Designing a nanobody against ribosome-binding factor A

The chemical problem at this site on bacterial ribosome-binding factor A was one of mixed character. Long, charged side chains lay beside exposed hydrophobic ones, on a surface made of helix, strand and loop. A binder had to cover the greasy parts while accommodating the charges and backbone groups that would otherwise be in water.

The target sequence: MPKEYSRSQRVVEQIRRELAELIRLEVKDPRVGFITLTDVEISPDYAHAKVFFTSMTGEESVPEILQGLRRASGFLRRELGRRVRIHTTPELHFHYDRSVEEGSRLSRLIDDAVREDEIRHRDDDN

The starting nanobody, of 119 residues: EVQLVESGGGVVQPGGSLRLSCAASGSITSDNNRAWYRQAPGKQRELVALINFLGYTWSADSVKGRFTISRVNAKDTVYLQMNSLRPEDTALYYCYMQQQRGLLISDYWGQGTLVTVSS

A model of the two together, with the target as the first chain:
């Protein structure tokens, strides 16, 4: 019953979920109103977390988004520490994730490309 | 599971106005984000305007001040008010929804409604 084997995985998943919720619901800054977290990577000592995001407004908006995220980072870190209850709350480093934007564009061009059912829910009614 | 239906396109003279509507139906979450995209002949599809579930909006520089996106609470409908229309606004306009269920993100597109601005 190796729950210890998945402890770090559970912590990362909890951090990802809580950060996504905090950014979506608690950060009242229009600059971050259209981003989606795509991944979180945490360092082995839990001192640093890389937080990857994409945005509907595209790469042009990244400087403004980063300003908003930096302004919110102290708040995010404090709330994360309260919600996740980890010994060391990581410093947050935000990175734009181009790979999701490229993947989404190619999927539309290939069409409704038959992928897993729950993933392709657009234009397939054309 | 989600369907989007646009309406309101048509032919209009330069300087005119049109209001596009996009009604959504199906399994819709409360934290969906909505958008209008357009595609002119021979050009790539471009984002025109966004509105998130909190009501924050964004508009492309090419339409800023002329187009306004809005949504009606509880009707699952978004609108694009297009004023001071120009020939270069001629395009097929698509509505779009990004829907989140927990950490899962789904994208939905309408069929498009044609807007033609010509003298």
């Amino acid at each position: 019953m190796p729950k210890e084997y998945s402890r770090s995985q559970r912590v990362v998943e909890q951090i990802r979920r809580e950060l996504a919720e905090l950014i979506r619901l608690e950060v009242k800054d229009p600059r971050v109103g259209f981003i989606t977290l795509t991944d979180v990577e945490i360092s082995p000592d839990y001192a640093h977390a890389k937080v990857f995001f994409t945005s509907m407004t595209g790469e042009e908006s990244v400087p403004e988004i980063l300003q908003g995220l930096r302004r919110a980072s102290g708040f995010l870190r404090r709330e994360l520490g309260r919600r996740v209850r980890i010994h060391t709350t990581p410093e947050l480093h935000f990175h734009y994730d181009r790979s999701v934007e490229e993947g989404s564009r190619l999927s539309r061009l290939i069409d409704d490309a038959v992928r897993e059912d729950e993933i392709r829910h657009r234009d397939d009614d054309n | 599971e989600v369907q989007l239906v646009e309406s309101g396109g048509g032919v209009v003279q330069p300087g005119g106005s049109l209001r596009l509507s996009c009604a959504a139906s199906g399994s819709i979450t409360s934290d969906n984000n909505r958008a209008w995209y357009r595609q002119a002949p021979g050009k790539q599809r471009e984002l025109v305007a966004l509105i998130n579930f909190l009501g924050y909006t964004w508009s492309a520089d090419s339409v800023k001040g002329r187009f306004t996106i809005s949504r009606v609470n509880a009707k699952d409908t978004v609108y694009l008010q297009m004023n001071s229309l120009r020939p270069e606004d001629t395009a097929l306009y698509y509505c779009y929804m990004q829907q989140q269920r927990g950490l899962l993100i789904s994208d939905y597109w309408g069929q498009g409604t044609l807007v033609t601005v010509s003298s």

All structures and binding outcomes described here came from computation, and none from measurement. Residues are numbered sequentially along each chain, without an antibody numbering scheme.

In the starting model, the nanobody's CDR2 lay across the target's Arg24, Leu25, Pro30 and Phe34. Asp31 in CDR1 and Gln100 in CDR3 both engaged the target's Arg24, while Tyr96 in CDR3 rested on its Met56. Each trial edited the best design so far, called the reference, and was compared with it.

Trial 1. Together, L50V, N52R and L103W were predicted to weaken binding greatly. In CDR2, Leu50 had packed against the target's Phe34 and Met56, and Asn52 had lain on Phe34 while hydrogen bonding to the Gly33 backbone. Leu103 in CDR3 had only grazed the target's Arg16 and Ala20. The variant could not be placed reliably, so its contacts were unknown. A long arginine may have fitted poorly where asparagine reached the backbone, but no edit could be blamed individually.

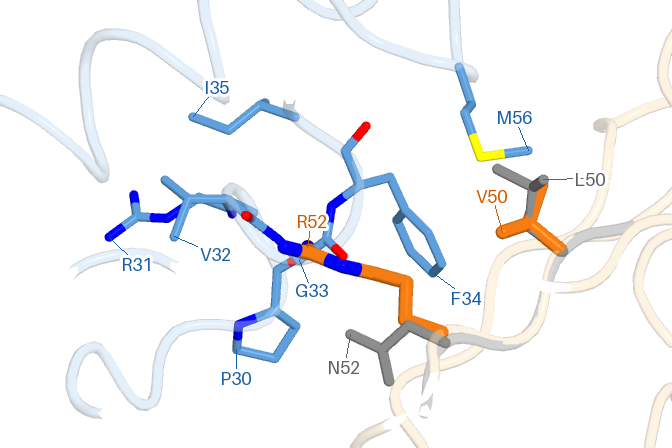
N52R and L50V near the target's Gly33, Phe34 and Met56, with the variant laid onto the earlier pose, old side chains in gray, new ones in orange and target residues in blue. Each close-up shows one of several predicted models, with close polar atoms joined by dashes; a bond that most other predictions lack is treated as absent in the text.

Trial 2. With F53L in CDR2, predicted affinity increased. Phenylalanine had packed against the target's Arg24 and Leu25, whereas leucine just brushed Leu25. Less contact did not explain the gain, although a smaller hydrophobic side chain may have been easier to accommodate beside this helix. The variant became the reference.

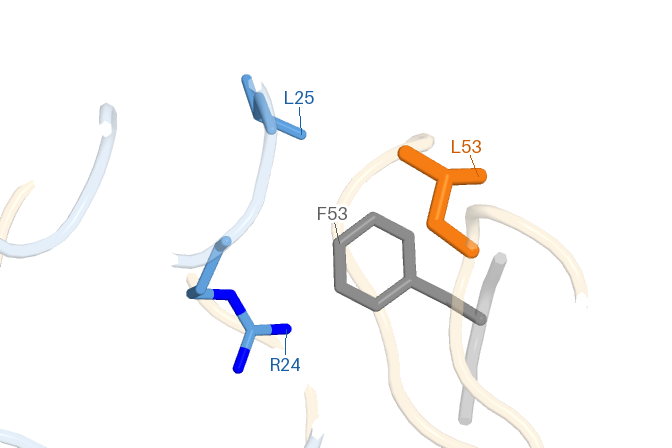
F53L beside the target's Arg24 and Leu25.

Trial 3. G102S in CDR3 left predicted affinity essentially unchanged. Glycine had made no lasting contact, and serine came only lightly against the target's Arg17 and Arg24. The pose shifted, and the binder's Tyr56 lost its packing on the target's Asp29. A small polar group seemed tolerable here, but the edit was not kept.

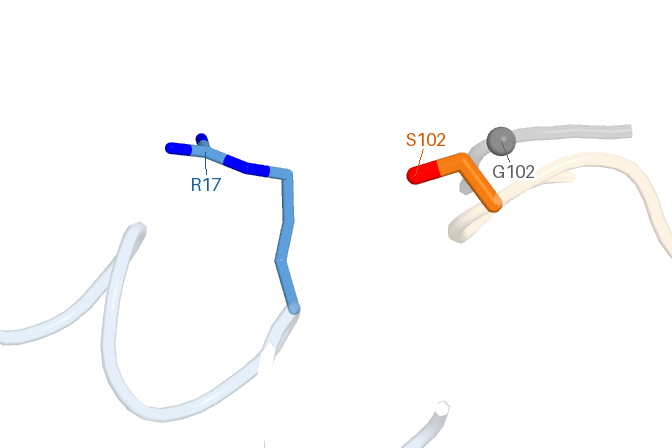
G102S beside the target's Arg17.

Trial 4. L54E in CDR2 was predicted to diminish binding sharply. Leucine had skimmed the target's Arg24, Leu25, Val27 and Lys28. Glutamate formed a salt bridge with Lys28, while the binder's Tyr56 again lost contact with the target's Asp29. An exposed ion pair often gains little over hydration, and this one may not have repaid the cost of bringing a carboxylate near Leu25 and Val27. The reference stood.

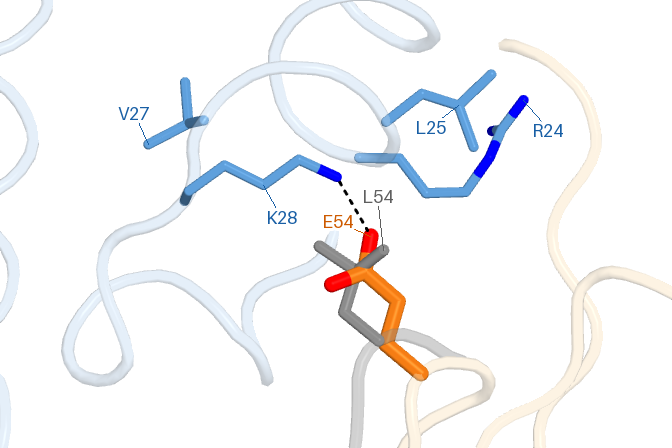
L54E among the target's Arg24, Leu25, Val27 and Lys28.

Trial 5. Predicted affinity decreased with N33E in CDR1. Asparagine had packed on the target's Met56, but glutamate made only a glancing contact with Gly33, and the binder's Asp31 stopped packing against the target's Arg24. The likely trouble was a charge with no partner beside a hydrophobic patch. Asn33 was retained.

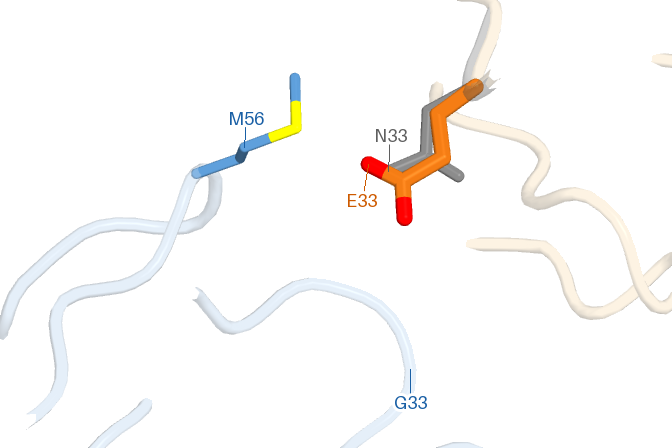
N33E near the target's Gly33 and Met56, with the old binder laid onto the new pose.

Trial 6. Y96F in CDR3 made no appreciable difference to predicted binding. Both rings packed on the target's Met56, as aromatic groups often do against methionine. The tyrosine hydroxyl therefore appeared dispensable, but with nothing gained, the reference kept Tyr96.

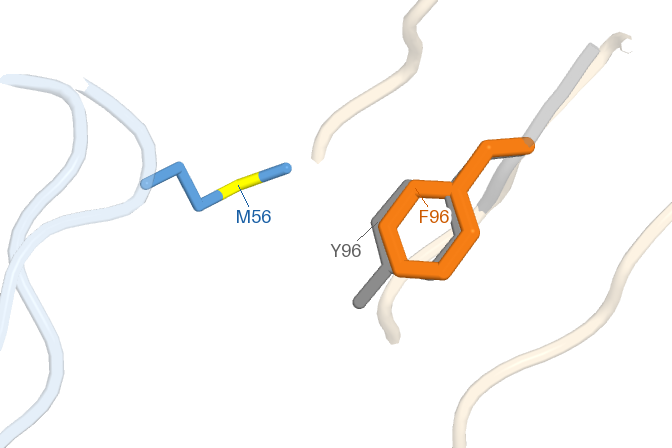
Y96F beside the target's Met56, with the old binder laid onto the new pose.

Trial 7. The combination of N32G, I51T and W58Y left predicted affinity about level. In CDR1, glycine gave up the faint contact of Asn32 with the target's Arg24. In CDR2, threonine grazed the target's Phe34 as Ile51 had, and tyrosine took over the packing of Trp58 on Phe34 and Thr57. The binder's Tyr37 also gained contact with the target's Met56. A smaller ring apparently served at position 58, though opposing effects could have cancelled. None of these edits was carried forward.

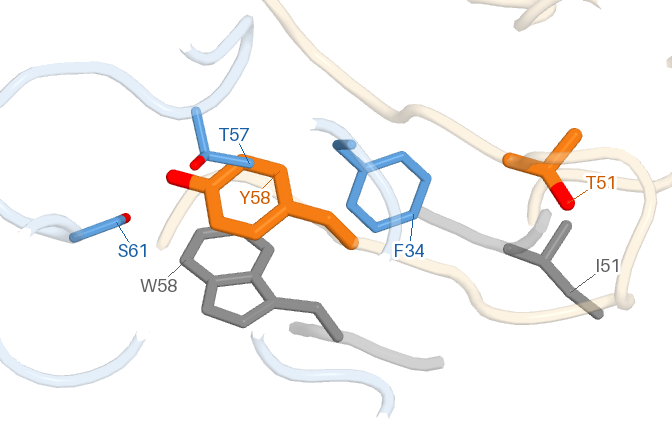
W58Y and I51T near the target's Phe34, Thr57 and Ser61.

Trial 8. Y56Q in CDR2 was predicted to strengthen binding. Tyrosine had lain along the target's loop at Lys28, Asp29 and Pro30. Glutamine kept the Pro30 contact and hydrogen bonded to the Lys28 backbone, suggesting that its flexible amide suited this loop better than a ring did.

Other contacts rearranged too. The binder's Asp31 traded its salt bridge and packing with the target's Arg24 for a hydrogen bond through its own backbone, and Gln100 lost its hydrogen bond to that arginine. The binder's Asn32 now packed on Arg24, and its Leu103 on the target's Asp39. This variant became the reference.

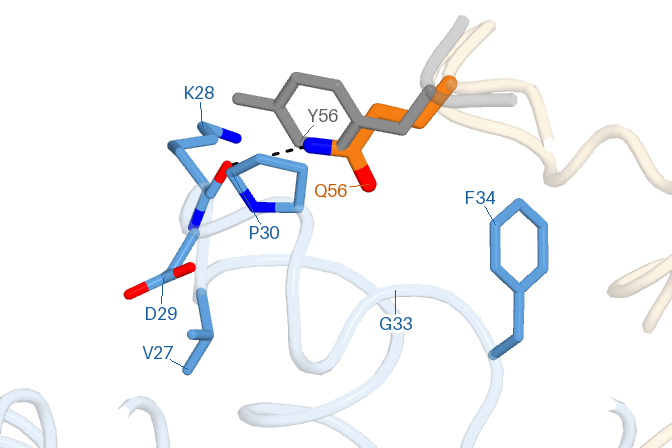
Y56Q along the target's loop at Lys28, Asp29 and Pro30.

Trial 9. At the same position, Q56M was predicted to weaken binding. Methionine packed on the target's Lys28, Asp29 and Pro30, much as tyrosine had, but could not replace the hydrogen bond to the backbone. The binder's Asp31 salt bridge and Gln100 hydrogen bond to the target's Arg24 returned, while the contacts gained elsewhere in trial 8 disappeared. Since methionine and glutamine are similar in size, the comparison pointed to the amide as the useful feature. Gln56 stayed.

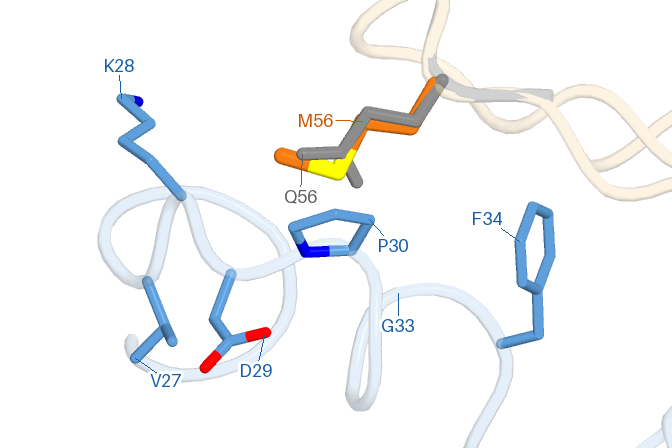
Q56M along the target's Lys28, Asp29 and Pro30.

Trial 10. N52F, Q100E and L103R produced a large decrease in predicted affinity. Asn52 had hydrogen bonded to the target's Gly33 backbone and packed on Phe34. In CDR3, Gln100 had lightly touched the target's Ala20, Arg24, Thr36 and Leu37, and Leu103 had packed on Arg16, Leu37 and Asp39. No dependable pose emerged to show whether the new charges found partners. As in trial 1, positions 52 and 103 had changed together, leaving the cause unresolved, and the set was dropped.

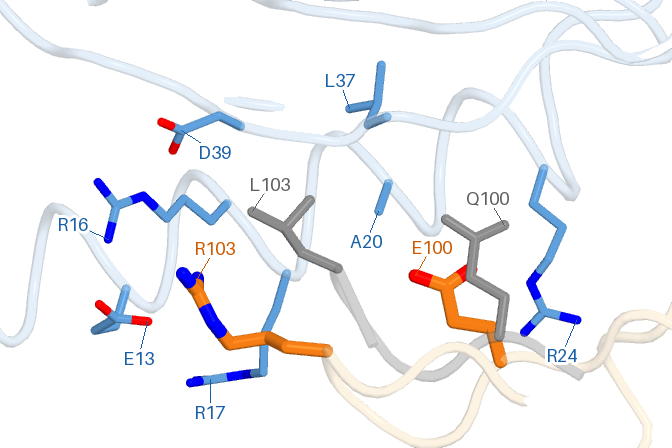
L103R and Q100E near the target's Arg16, Arg24, Leu37 and Asp39, with the variant laid onto the earlier pose.

Trial 11. L54F, Q56S and G102L were together predicted to diminish binding severely. Leu54 had skimmed the target from Arg24 to Lys28, Gln56 had bonded to the Lys28 backbone, and Gly102 had sat close to Arg17 and Ala20. The variant's placement was too uncertain to reveal new contacts. Serine may have been too short to reach that backbone, or the bulkier residues may have crowded the helix. The reference was unchanged.

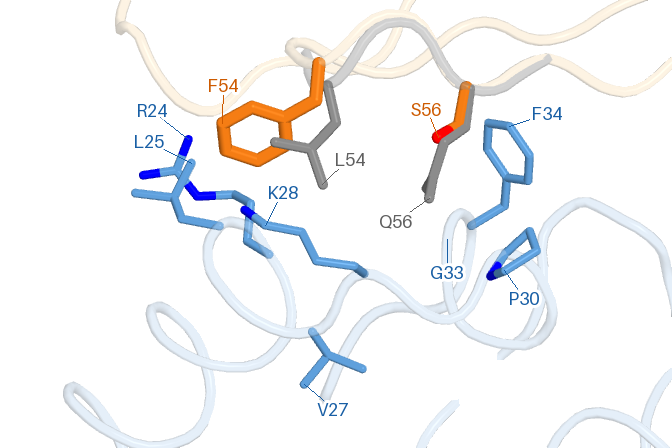
L54F and Q56S near the target's Arg24, Leu25, Lys28 and Pro30, with the variant laid onto the earlier pose.

Trial 12. Predicted affinity decreased steeply with L54G, Y96L and L103K. Of the light contacts made by Leu54, glycine retained only the target's Leu25, and leucine at 96 scarcely reached Met56, where the ring had packed. Lysine at 103 replaced leucine's packing with a salt bridge to the target's Asp39.

The pose moved, letting the binder's Gln98 pack on the target's Met56 and its Gln100 bond to the Leu37 backbone. However, the binder's Gln56 lost its hydrogen bond, and Asp31 and Asn32 lost their hold on the target's Arg24. The new polar contacts apparently could not offset these losses, and the variant was set aside.

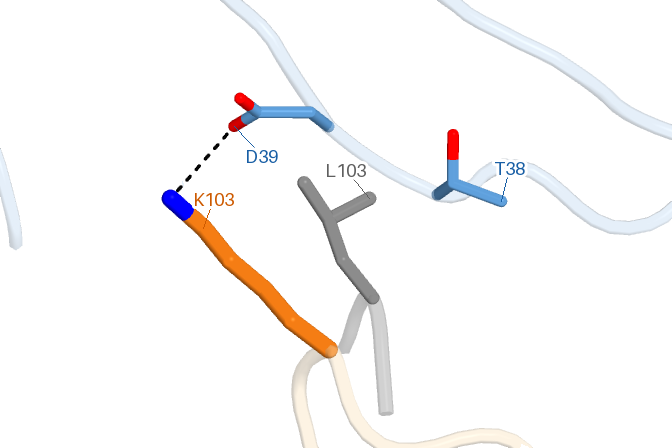
L103K beside the target's Thr38 and Asp39, with the old binder laid onto the new pose.

Trial 13. L53V, L54F and L103I were predicted to weaken binding substantially. Where both CDR2 leucines had made light contacts, valine packed on the target's Leu25 and phenylalanine spread from Arg24 to Lys28. Isoleucine at 103 met the target's Arg17 in place of Arg16, Leu37 and Asp39.

In the shifted pose, the binder's Asp31 regained its salt bridge and Gln100 its hydrogen bond with the target's Arg24. The Asp31 backbone bond and Asn32 packing there were lost, as was the contact of Asn33 with the target's Met56. Extra packing by CDR2 may have come at the expense of the overall fit. These edits were not kept.

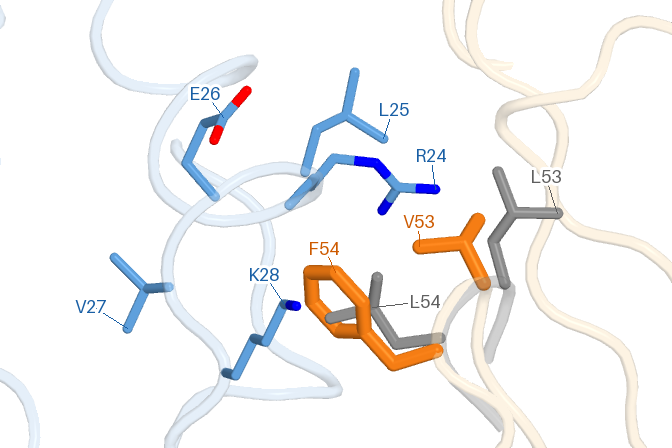
L54F and L53V against the target's Arg24 through Lys28, with the old binder laid onto the new pose.

Trial 14. N33F, L54I and G102S were jointly predicted to boost binding. Asn33 had packed only on the target's Met56, whereas phenylalanine also covered Gly33, Phe34 and Ile35. Isoleucine at 54 turned leucine's glancing contacts into packing on the target's Leu25, and serine at 102 settled against Arg17, which glycine had just grazed.

The binder's Leu53 also packed on the target's Leu25, Gln98 packed on Thr36, and Gln100 bonded to the Leu37 backbone, though Asp31 lost its backbone bond to Arg24. Better hydrophobic coverage was a plausible explanation, especially as G102S alone had been neutral in an earlier reference, but the contributions could not be separated. All three edits entered the reference.

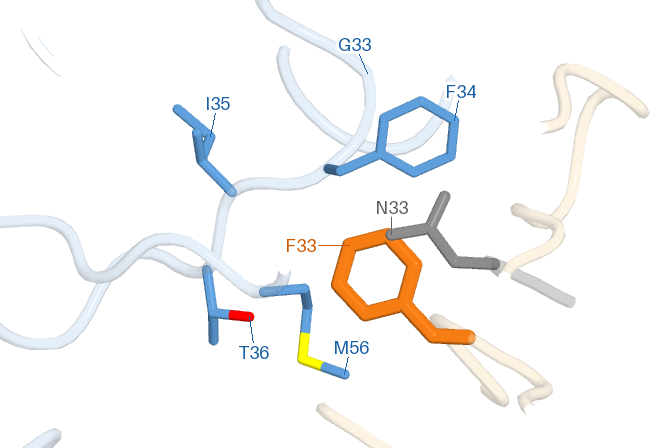
N33F against the target's Gly33, Phe34, Ile35, Thr36 and Met56.

Trial 15. With D31S in CDR1, predicted affinity hardly moved. Aspartate by now only brushed the target's Arg24, and serine had no persistent contact. The binder's Gln98 also stopped packing on the target's Thr36. The acid seemed to contribute little in this design, and the edit was not adopted.

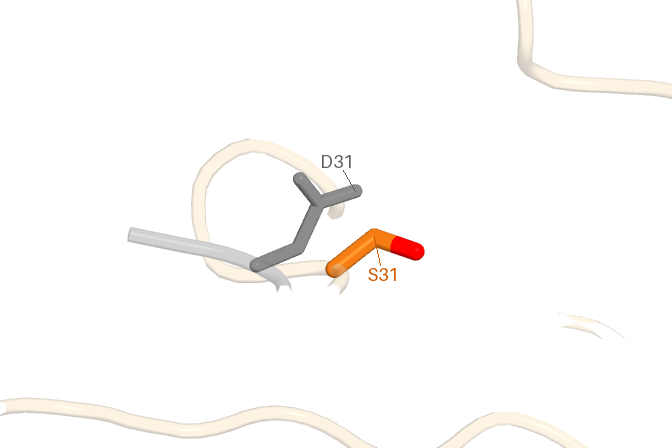
D31S, with no target residue near enough to be drawn.

Trial 16. Y96G in CDR3 brought a large decrease in predicted affinity. Tyrosine had packed on the target's Met56, and glycine left nothing to take its place. The pose shifted, the binder's Leu53 came off the target's Leu25, and Gln98 lost both its hydrogen bond and its packing with Thr36. Given that phenylalanine had been tolerated, the ring probably helped seat the whole interface, although glycine may also have loosened the backbone. Tyr96 remained.

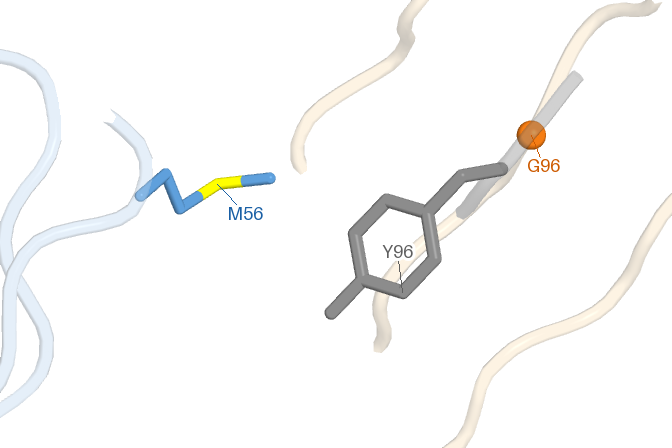
Y96G beside the target's Met56.

The best design overall was that of trial 14, carrying N33F, F53L, L54I, Y56Q and G102S. Its interface was modelled with confidence, and its predicted affinity was far higher than that of the starting nanobody.

The final sequence: EVQLVESGGGVVQPGGSLRLSCAASGSITSDNFRAWYRQAPGKQRELVALINLIGQTWSADSVKGRFTISRVNAKDTVYLQMNSLRPEDTALYYCYMQQQRSLLISDYWGQGTLVTVSS

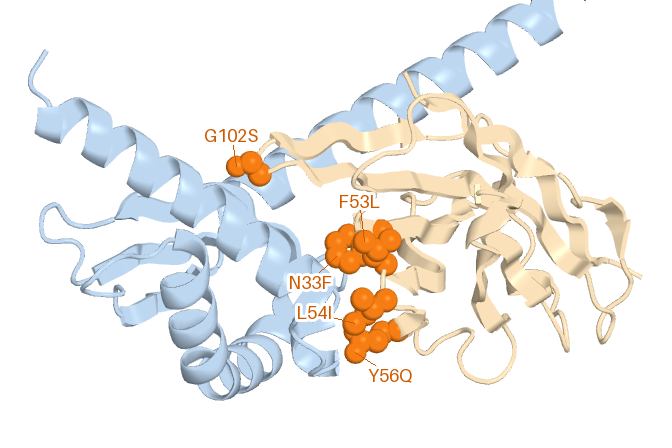
The final complex, with the target in pale blue, the binder in pale orange and side chains that differ from the start as orange spheres.

For this target, the predictions favored hydrophobic cover over Phe34 and Met56, supplied by the binder's Phe33, Leu50, Trp58 and Tyr96. At position 96, either tyrosine or phenylalanine served. Against the target's Leu25, they favored medium aliphatic side chains, leucine at 53 and isoleucine at 54, the latter tested only in combination.

The favored polar contacts were made by neutral amides. Gln56 reached the target's Lys28 backbone and had the most direct support, while Asn52 met the Gly33 backbone, Gln100 the Leu37 backbone and Gln98 Thr36. The binder's Asn32, Ser102, Leu103 and Ile105 completed the interface at the target's Arg24, Arg17, Leu37 and Thr36, respectively.

The predictions argued against glutamate at 33 or 54, methionine or tyrosine in place of Gln56, and stripping the side chain from 96. Replacing Asn52 or Leu103 also looked risky, though neither was changed alone. Despite the target's many charges, they favored well-fitted packing and hydrogen bonds to its backbone over added salt bridges.